# Fitting a minibinder to the strands of an Ig-like domain

Our target is an Ig-like domain-containing protein from jawed vertebrates. The site lies mostly on its beta strands, where hydrophobic side chains sit among polar and charged ones.

The target sequence, possibly one domain of the protein: MVSLVCSNVSPSLPLSLVPAPPRFTKVPVDQIGVSGGVVSFVCQATGDPKPRVSWNKKGKKVNSQRIETIEFDEGAGAVLRIQPLRAPRDENIYECVAENSEGEVNVNAKLSIIRGESLDGAS

Our starting minibinder, 87 residues long: NIYVIIVIIYLKKMNMKNAKKIYRKIMKVMEKIMKKIKSKKEMKLKKRLKLAYILAEHAYQQYQKRPSSSNFNAIKLKIKKFIKVAQ

The two are predicted to dock like this:
């Protein structure tokens, strides 16, 4: 039951019908990889209209045979995958951007690469 | 599909003690499943399988960084997703 004192407008619209700028539901985390190995970053957003997510190298498009972008959730999510990892070329800050007609948000994730060492500490 | 059955069998055997060995075997069989898809008609299926494969790979990387039962179970969940898509 809705009680209205001073307004011709319903007290609220259902949230699913209100346009909304993007917000992240999965944020990428900083990664430490091993040279010659593989790393991935996962990013996902929500909003109305459904946002589109993309990856870049701090304002530049990611473009290399070793770097893949795989979209999911109708474009509202994307995985950035790098294989094989090469230092220092791949060490960078990677940016995930989510945008729709209502706005744009971005988030960064840092990739560091250690050379020639196993994660189990053998040297 | 015999390869999907093989993945299911390996997944049932997988535990934290044998995680690395079994994970590697599972991922190789999953690669074979995707490689056998050559039809243009099935390219959407192949893309869905590749996504599930990469998310399992990502879950394993998180497990390697922090070997917890939560992260271990995430690997199994992503492999189960691949199985479901492949059926």
């Amino acid at each position: 039951m809705v009680s209205l004192v001073c307004s011709n407008v319903s007290p609220s619209l259902p949230l699913s019908l209100v346009p909304a700028p993007p917000r992240f539901t999965k944020v990428p985390v900083d990664q430490i990889g091993v040279s010659g190995g593989v790393v991935s970053f996962v990013c996902q957003a929500t909003g109305d209209p459904k946002p589109r997510v993309s990856w870049n190298k701090k304002g530049k498009k990611v473009n290399s045979q070793r770097i893949e972008t795989i979209e999911f959730d109708e474009g509202a999510g994307a995985v950035l995958r790098i294989q094989p990892l090469r230092a220092p070329r791949d060490e960078n800050i990677y940016e995930c951007v989510a945008e729709n007609s209502e706005g744009e948000v971005n988030v960064n994730a840092k990739l560091s690469i250690i050379r020639g060492e196993s994660l189990d500490g053998a040297s | 599909n015999i390869y999907v059955i093989i993945v299911i069998i390996y997944l049932k055997k997988m535990n934290m003690k044998n995680a690395k060995k079994i994970y590697r075997k599972i991922m190789k069989v999953m690669e074979k499943i995707m490689k056998k898809i050559k039809s243009k008609k099935e390219m959407k299926l192949k893309k869905r399988l590749k996504l599930a494969y990469i998310l399992a790979e990502h879950a394993y990387q998180q497990y390697q960084k922090r070997p917890s039962s939560s992260n271990f179970n995430a690997i199994k969940l992503k492999i189960k997703k691949f199985i479901k898509v492949a059926q």

Every verdict on binding comes from a prediction, with structures and outcomes alike computed rather than measured.

The binder meets the target mainly through helix 3, which carries every substitution unless I say otherwise. Its Leu51 and Ile54 supply hydrophobic packing, Lys50 and Glu57 form salt bridges, and His58 and Gln61 make hydrogen bonds. Each candidate is made from, and compared with, the best design so far, which I call the current lead.

## The middle of helix 3 and the hydrophobic patch

We begin with Leu51 to Ile and His58 to Asn, and the modelled interface deteriorates sharply. In the current lead, Leu51 rests on target Phe72, while His58 hydrogen-bonds to target Ser40, including its backbone, and lies against target Val42. The candidate cannot be placed reliably, so we cannot see which interactions give way.

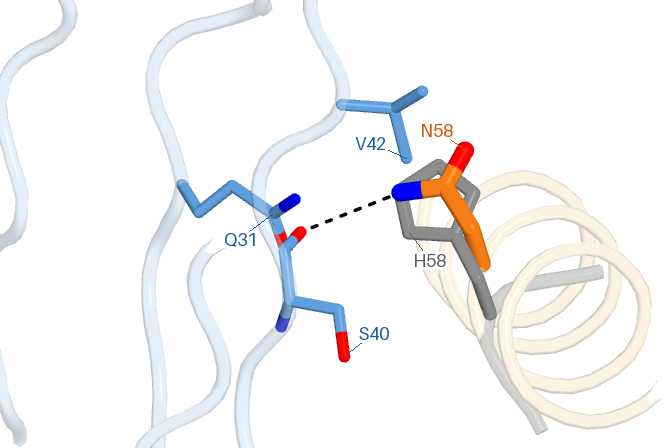
Binder His58 to Asn beside target Gln31, Ser40 and Val42, with the old side chain gray, the new one orange and target residues blue. Each close-up shows one of several predicted models, with close polar atoms joined by dashes; the text counts only contacts that most of the models share.

With His58 to Thr and Lys65 to Asn, the modelled interface deteriorates. Threonine still touches target Ser40 and Val42 but loses the hydrogen bonds, perhaps because its hydroxyl cannot reach as far as histidine's ring. Asn65 bonds to the backbone of target Ile32, where lysine only grazed target Asp30, yet the pair is a net loss.

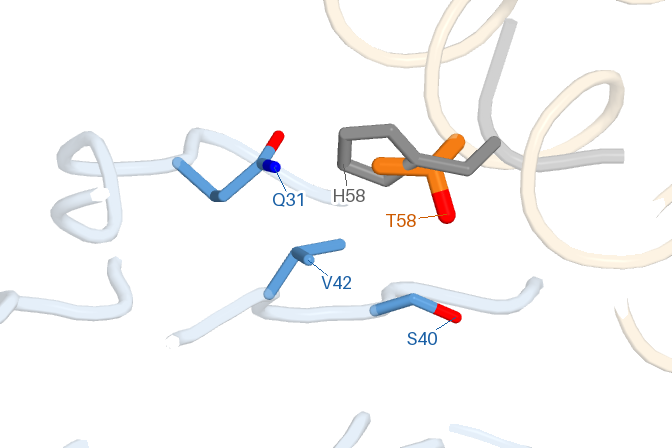
Binder His58 to Thr, with target Gln31, Ser40 and Val42.

Combining Leu51 to Ile with Lys65 to Tyr leaves the modelled interface essentially unchanged. Ile51 keeps target Phe72 and adds Ile70, while Tyr65 leans on target Ile32. Neither substitution is kept, but isoleucine looks tolerable, which points to His58 as the likelier source of the first candidate's trouble.

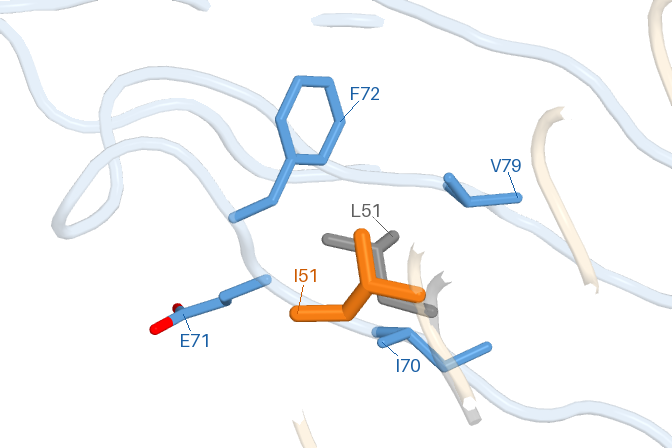
Binder Leu51 to Ile, near target Ile70, Phe72 and Val79.

Now take Leu55 to Trp alone: the modelled interface deteriorates. Leucine only skims target Val42 and Val79, whereas tryptophan presses against target Val42 and Phe72. However, binder His58 loses its bond to the backbone of target Ser40, suggesting that the large ring gains packing at a neighbour's expense.

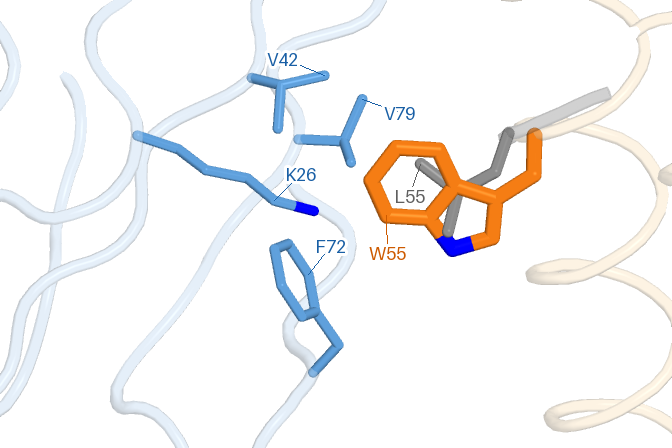
Binder Leu55 to Trp, among target Lys26, Val42, Phe72 and Val79.

The next candidate carries Ile54 to Gln and Leu55 to Met, and its modelled interface deteriorates severely. Ile54 normally sits against target Ile70 and Arg81, while Leu55 makes little contact. No dependable arrangement emerges for the candidate. A polar amide may suit Ile54's hydrophobic seat poorly, although methionine could contribute.

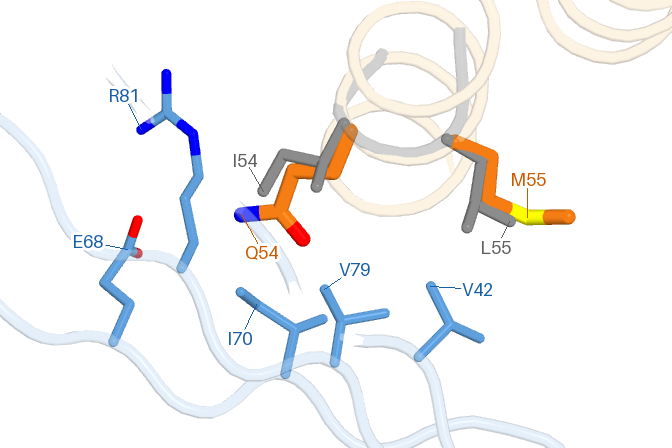
Binder Ile54 to Gln and Leu55 to Met, overlaid on the earlier pose beside target Val42, Ile70, Val79 and Arg81.

Pair Ile54 to Gln with Gln61 to Tyr, and the modelled interface again deteriorates greatly. Tyrosine replaces the amide that bonds to the backbone of target Val38, and the binder's placement becomes uncertain. Suspicion falls on the shared Gln54, though neither candidate isolates it.

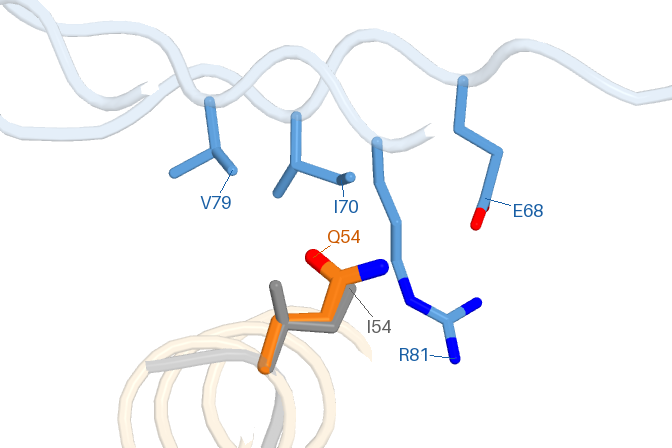
Binder Ile54 to Gln, overlaid on the earlier pose with target Glu68, Ile70, Val79 and Arg81.

Leu51 to Trp, by itself, makes the modelled interface deteriorate drastically. Leucine's fit against target Phe72 gives way to a complex too uncertain to interpret. Since isoleucine is tolerated, I infer that this position has room for a medium hydrophobic side chain but not a broad indole ring.

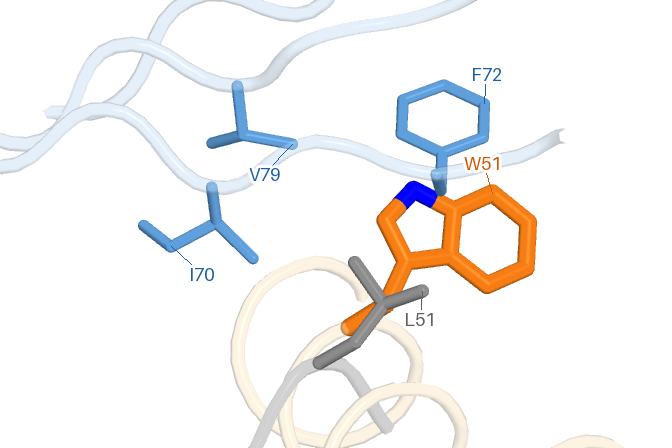
Binder Leu51 to Trp, facing target Ile70, Phe72 and Val79.

## Around the target's loops

With Gln61 to Asn and Gln62 to Met, the modelled interface improves, and both substitutions enter the current lead. The shorter amide at 61 preserves the bond to the backbone of target Val38. Methionine, like the glutamine before it, only brushes target Gln31. These contacts do not explain the gain.

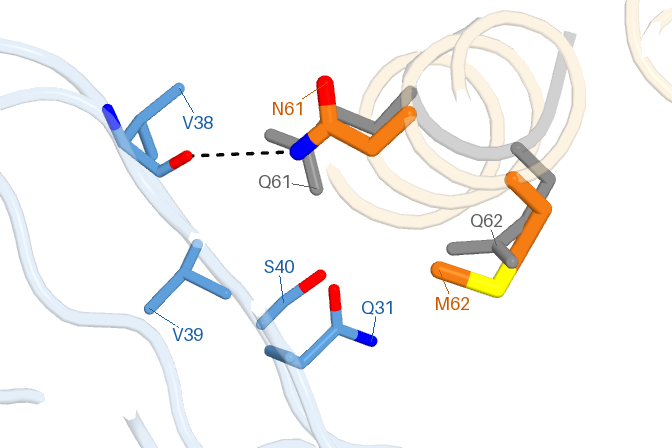
Binder Gln61 to Asn and Gln62 to Met, with target Gln31, Val38, Val39 and Ser40.

From there, Tyr53 to Met and Met62 to Gly cause the modelled interface to deteriorate. The old residues lightly touch target Arg81 and Gln31, respectively, and neither replacement holds a lasting contact. Glycine's flexibility may also weaken the helix, but we cannot separate the substitutions.

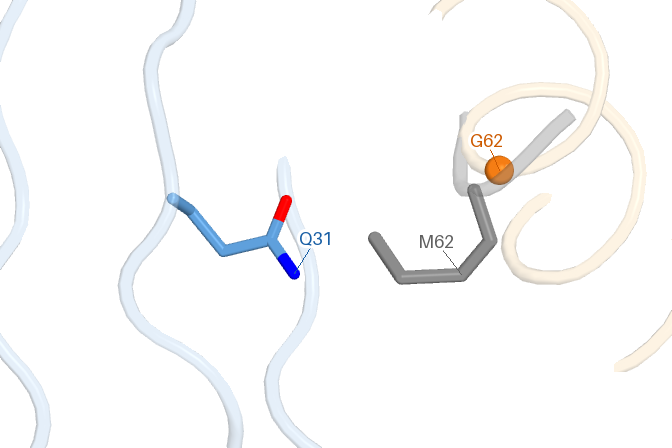
Binder Met62 to Gly, beside target Gln31.

What about Asn61 to Tyr alone? The modelled interface deteriorates steeply. Tyrosine gives up the backbone bond to target Val38, instead lying on target Gln31 and bonding to the backbone of Ile32. The ring may be too bulky for the original spot, and its new contacts apparently do not compensate.

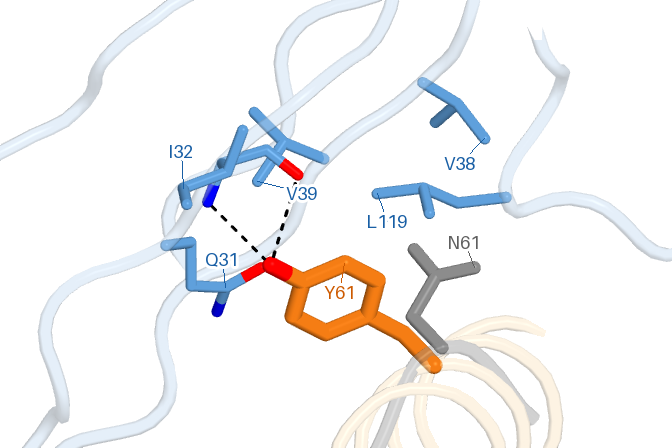
Binder Asn61 to Tyr, with target Gln31, Ile32, Val38 and Val39.

## The strand face and its charged edge

The modelled interface improves with Ile54 to Val, which joins the current lead. Valine retains target Ile70 and Arg81 and also meets Val79. It remains branched and hydrophobic but is a carbon smaller, which may let the helix settle more comfortably onto the strands.

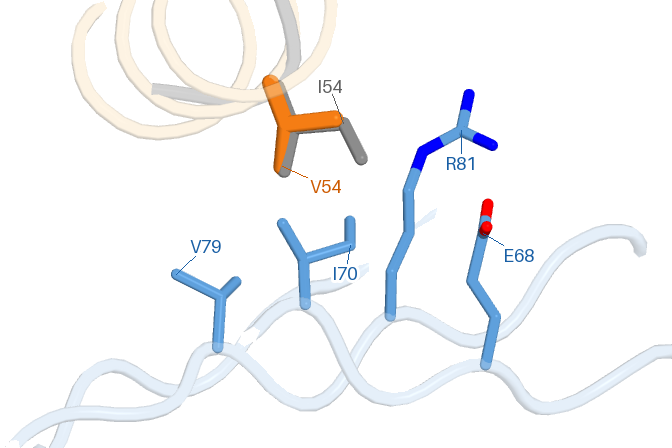
Binder Ile54 to Val, among target Glu68, Ile70, Val79 and Arg81.

Next come His58 to Tyr and Met62 to Trp, and the modelled interface deteriorates heavily. Tyr58 covers target Ser40 and Val42 without histidine's hydrogen bonds, and binder Val54 loses target Ile70. Trp62 touches target Val29, as Met62 now does in the current lead. Lost bonds and added bulk are both plausible causes.

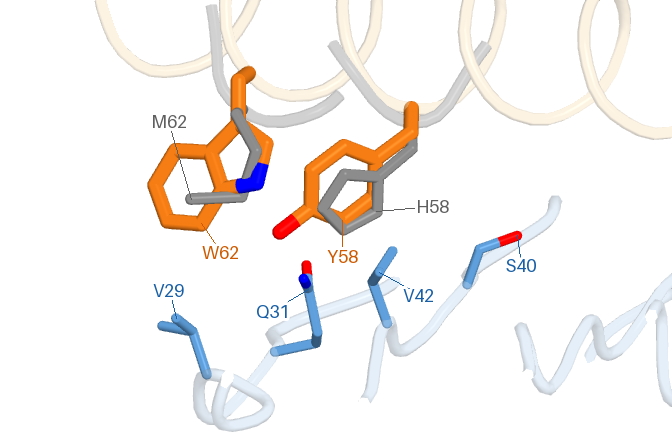
Binder His58 to Tyr and Met62 to Trp, with target Val29, Gln31, Ser40 and Val42.

Under Lys50 to His and Asn61 to Ile, the modelled interface holds about level, so the current lead stays. Lys50 forms a salt bridge with target Glu68 but sits near the positive target Arg81. Histidine instead hydrogen-bonds to that glutamate and nestles against it and target Ile70. Ile61 trades the backbone bond for packing on target Val38 and Val39. Gains and losses may cancel.

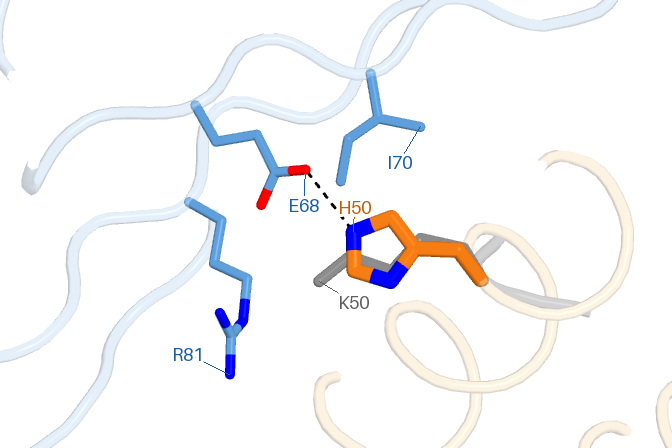
Binder Lys50 to His, near target Glu68, Ile70 and Arg81.

Val54 to Trp with His58 to Ser makes the modelled interface deteriorate sharply. Tryptophan extends beyond valine's partners to target Glu68 and Thr69, and the binder shifts. Serine scarcely reaches target Ser40, and histidine's hydrogen bonds disappear. The ring may displace the helix just as its polar anchor is removed.

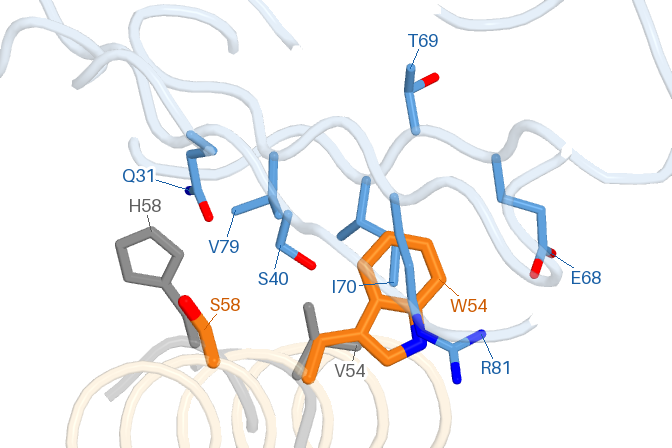
Binder Val54 to Trp and His58 to Ser, with target Ser40, Glu68, Thr69, Ile70, Val79 and Arg81.

## Both ends of the contact surface

For Tyr10 to Leu with Lys65 to Gln, the modelled interface improves, and both are carried forward. Binder position 10, in helix 1, has no persistent target contact either way. Lys65, by now bonded to the backbone of target Asp30, yields to a glutamine that hydrogen-bonds to target Gln31 and the backbone of Ile32, also packing against Ile32. An amide can both donate and accept hydrogen bonds, which may explain the gain, though Leu10 could act through the fold.

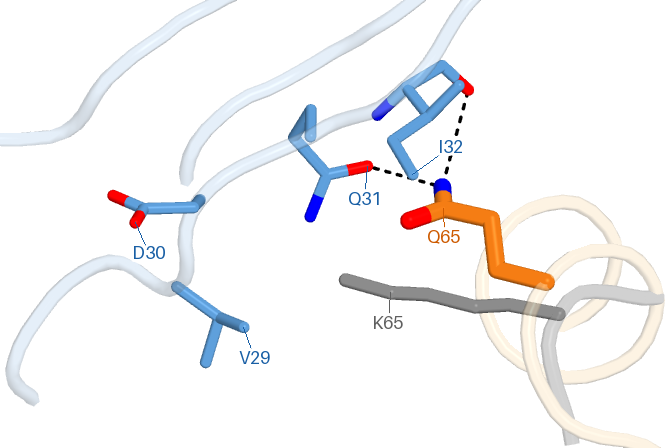
Binder Lys65 to Gln, beside target Val29, Asp30, Gln31 and Ile32.

Put Leu51 to Gly together with Glu57 to Arg, and the modelled interface deteriorates severely. In the current lead, Leu51 contacts target Ile70 and Phe72, while Glu57 touches target Val38 and pairs with Arg81. The candidate has no trustworthy placement. Removing a hydrophobic side chain and setting positive charge against positive charge could each be responsible.

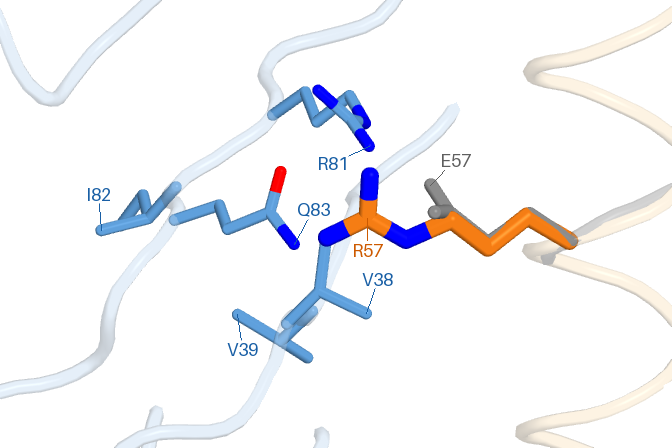
Binder Glu57 to Arg, overlaid on the earlier pose near target Val38, Val39, Arg81 and Gln83.

A candidate with Val54 to Arg and Gln65 to Leu sees the modelled interface deteriorate greatly. Arg54 gains a salt bridge to target Glu68, but loses target Val79 and brings its charge close to Arg81. Leu65 touches target Gln31 and Ile32 without glutamine's hydrogen bonds, and binder Asn61 and Met62 lose their loop contacts. Repulsion and lost bonds probably outweigh the gains.

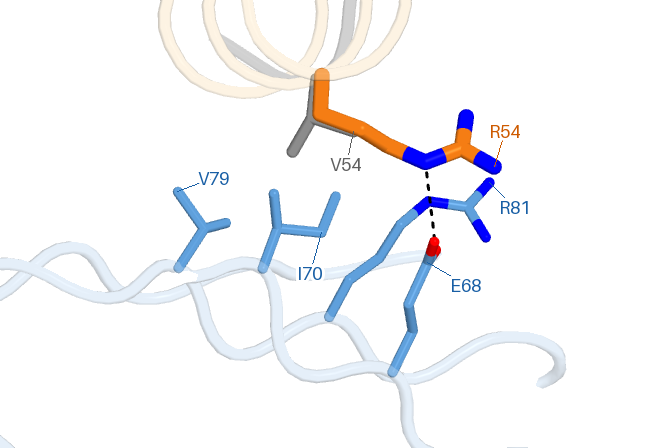
Binder Val54 to Arg, among target Glu68, Ile70, Val79 and Arg81.

With Met62 to Tyr and Gln65 to Tyr, the modelled interface deteriorates. Tyr62 loses methionine's hold on target Val29. Tyr65 still rests on target Ile32 but lacks glutamine's hydrogen bonds. Tyrosine earlier seemed comparable to lysine here, so the cost may lie in what it replaces, or at position 62.

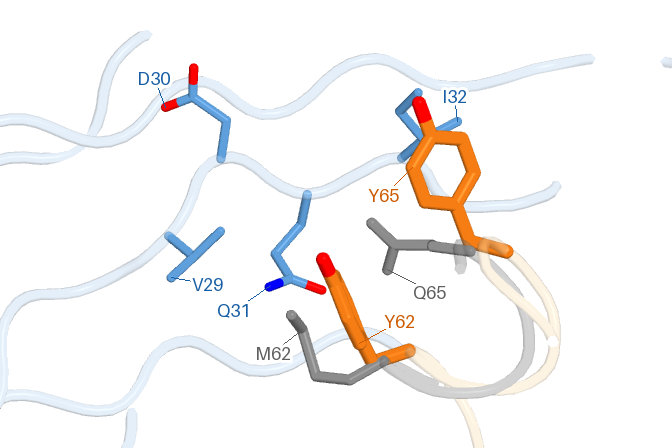
Binder Gln65 to Tyr and Met62 to Tyr, with target Val29, Asp30, Gln31 and Ile32.

Leu51 to Ile plus Asn61 to Gln leaves the modelled interface much as it is, and neither is kept. Ile51 retains target Phe72 but loses Ile70. Gln61 exchanges the bond to target Val38 for bonds to Ser40 and packing on Val39. Either amide seems acceptable, hinting that Met62 may have mattered in the earlier paired gain.

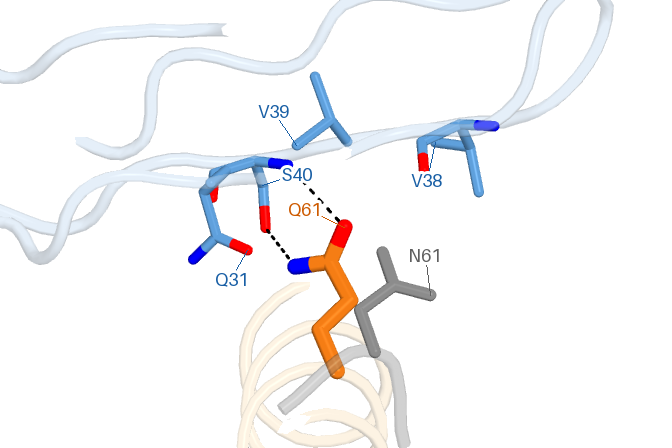
Binder Asn61 to Gln, near target Gln31, Val38, Val39 and Ser40.

## The interface as a whole

The best design overall carries Tyr10 to Leu, Ile54 to Val, Gln61 to Asn, Gln62 to Met and Lys65 to Gln. Its modelled interface improves greatly on the start and is predicted with confidence.

Its sequence: NIYVIIVIILLKKMNMKNAKKIYRKIMKVMEKIMKKIKSKKEMKLKKRLKLAYVLAEHAYNMYQQRPSSSNFNAIKLKIKKFIKVAQ

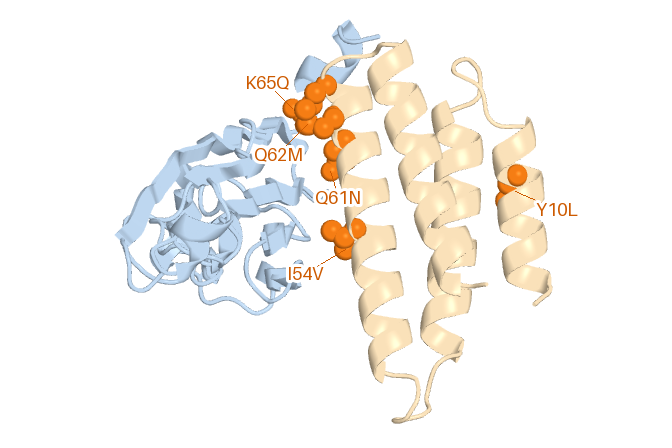
The whole final complex, with the target pale blue, the binder pale orange and side chains that differ from the start as orange spheres.

So what does this target want? The predictions favor compact hydrophobic side chains against target Ile70, Phe72 and Val79: leucine or isoleucine at binder position 51, and valine at 54. They favor histidine at 58, hydrogen-bonded to target Ser40. Every candidate replacing it fares worse, although each carries another substitution.

Around that centre, the favored design pairs binder Glu57 with target Arg81, and binder Lys50, which appears replaceable by histidine, with target Glu68. Further along the binder, position 61 seems to accept asparagine, glutamine or isoleucine. Paired substitutions support methionine at 62, against target Val29, and glutamine at 65, bonded to target Gln31 and Ile32.

The predictions argue directly against tryptophan at binder positions 51 or 55 and tyrosine at 61. Less directly, they discourage polar, charged or bulky residues at 54, positive charge at 57, and glycine in the contact helix. They favor side chains that fit while preserving the central hydrogen bonds over those that simply reach more of the target.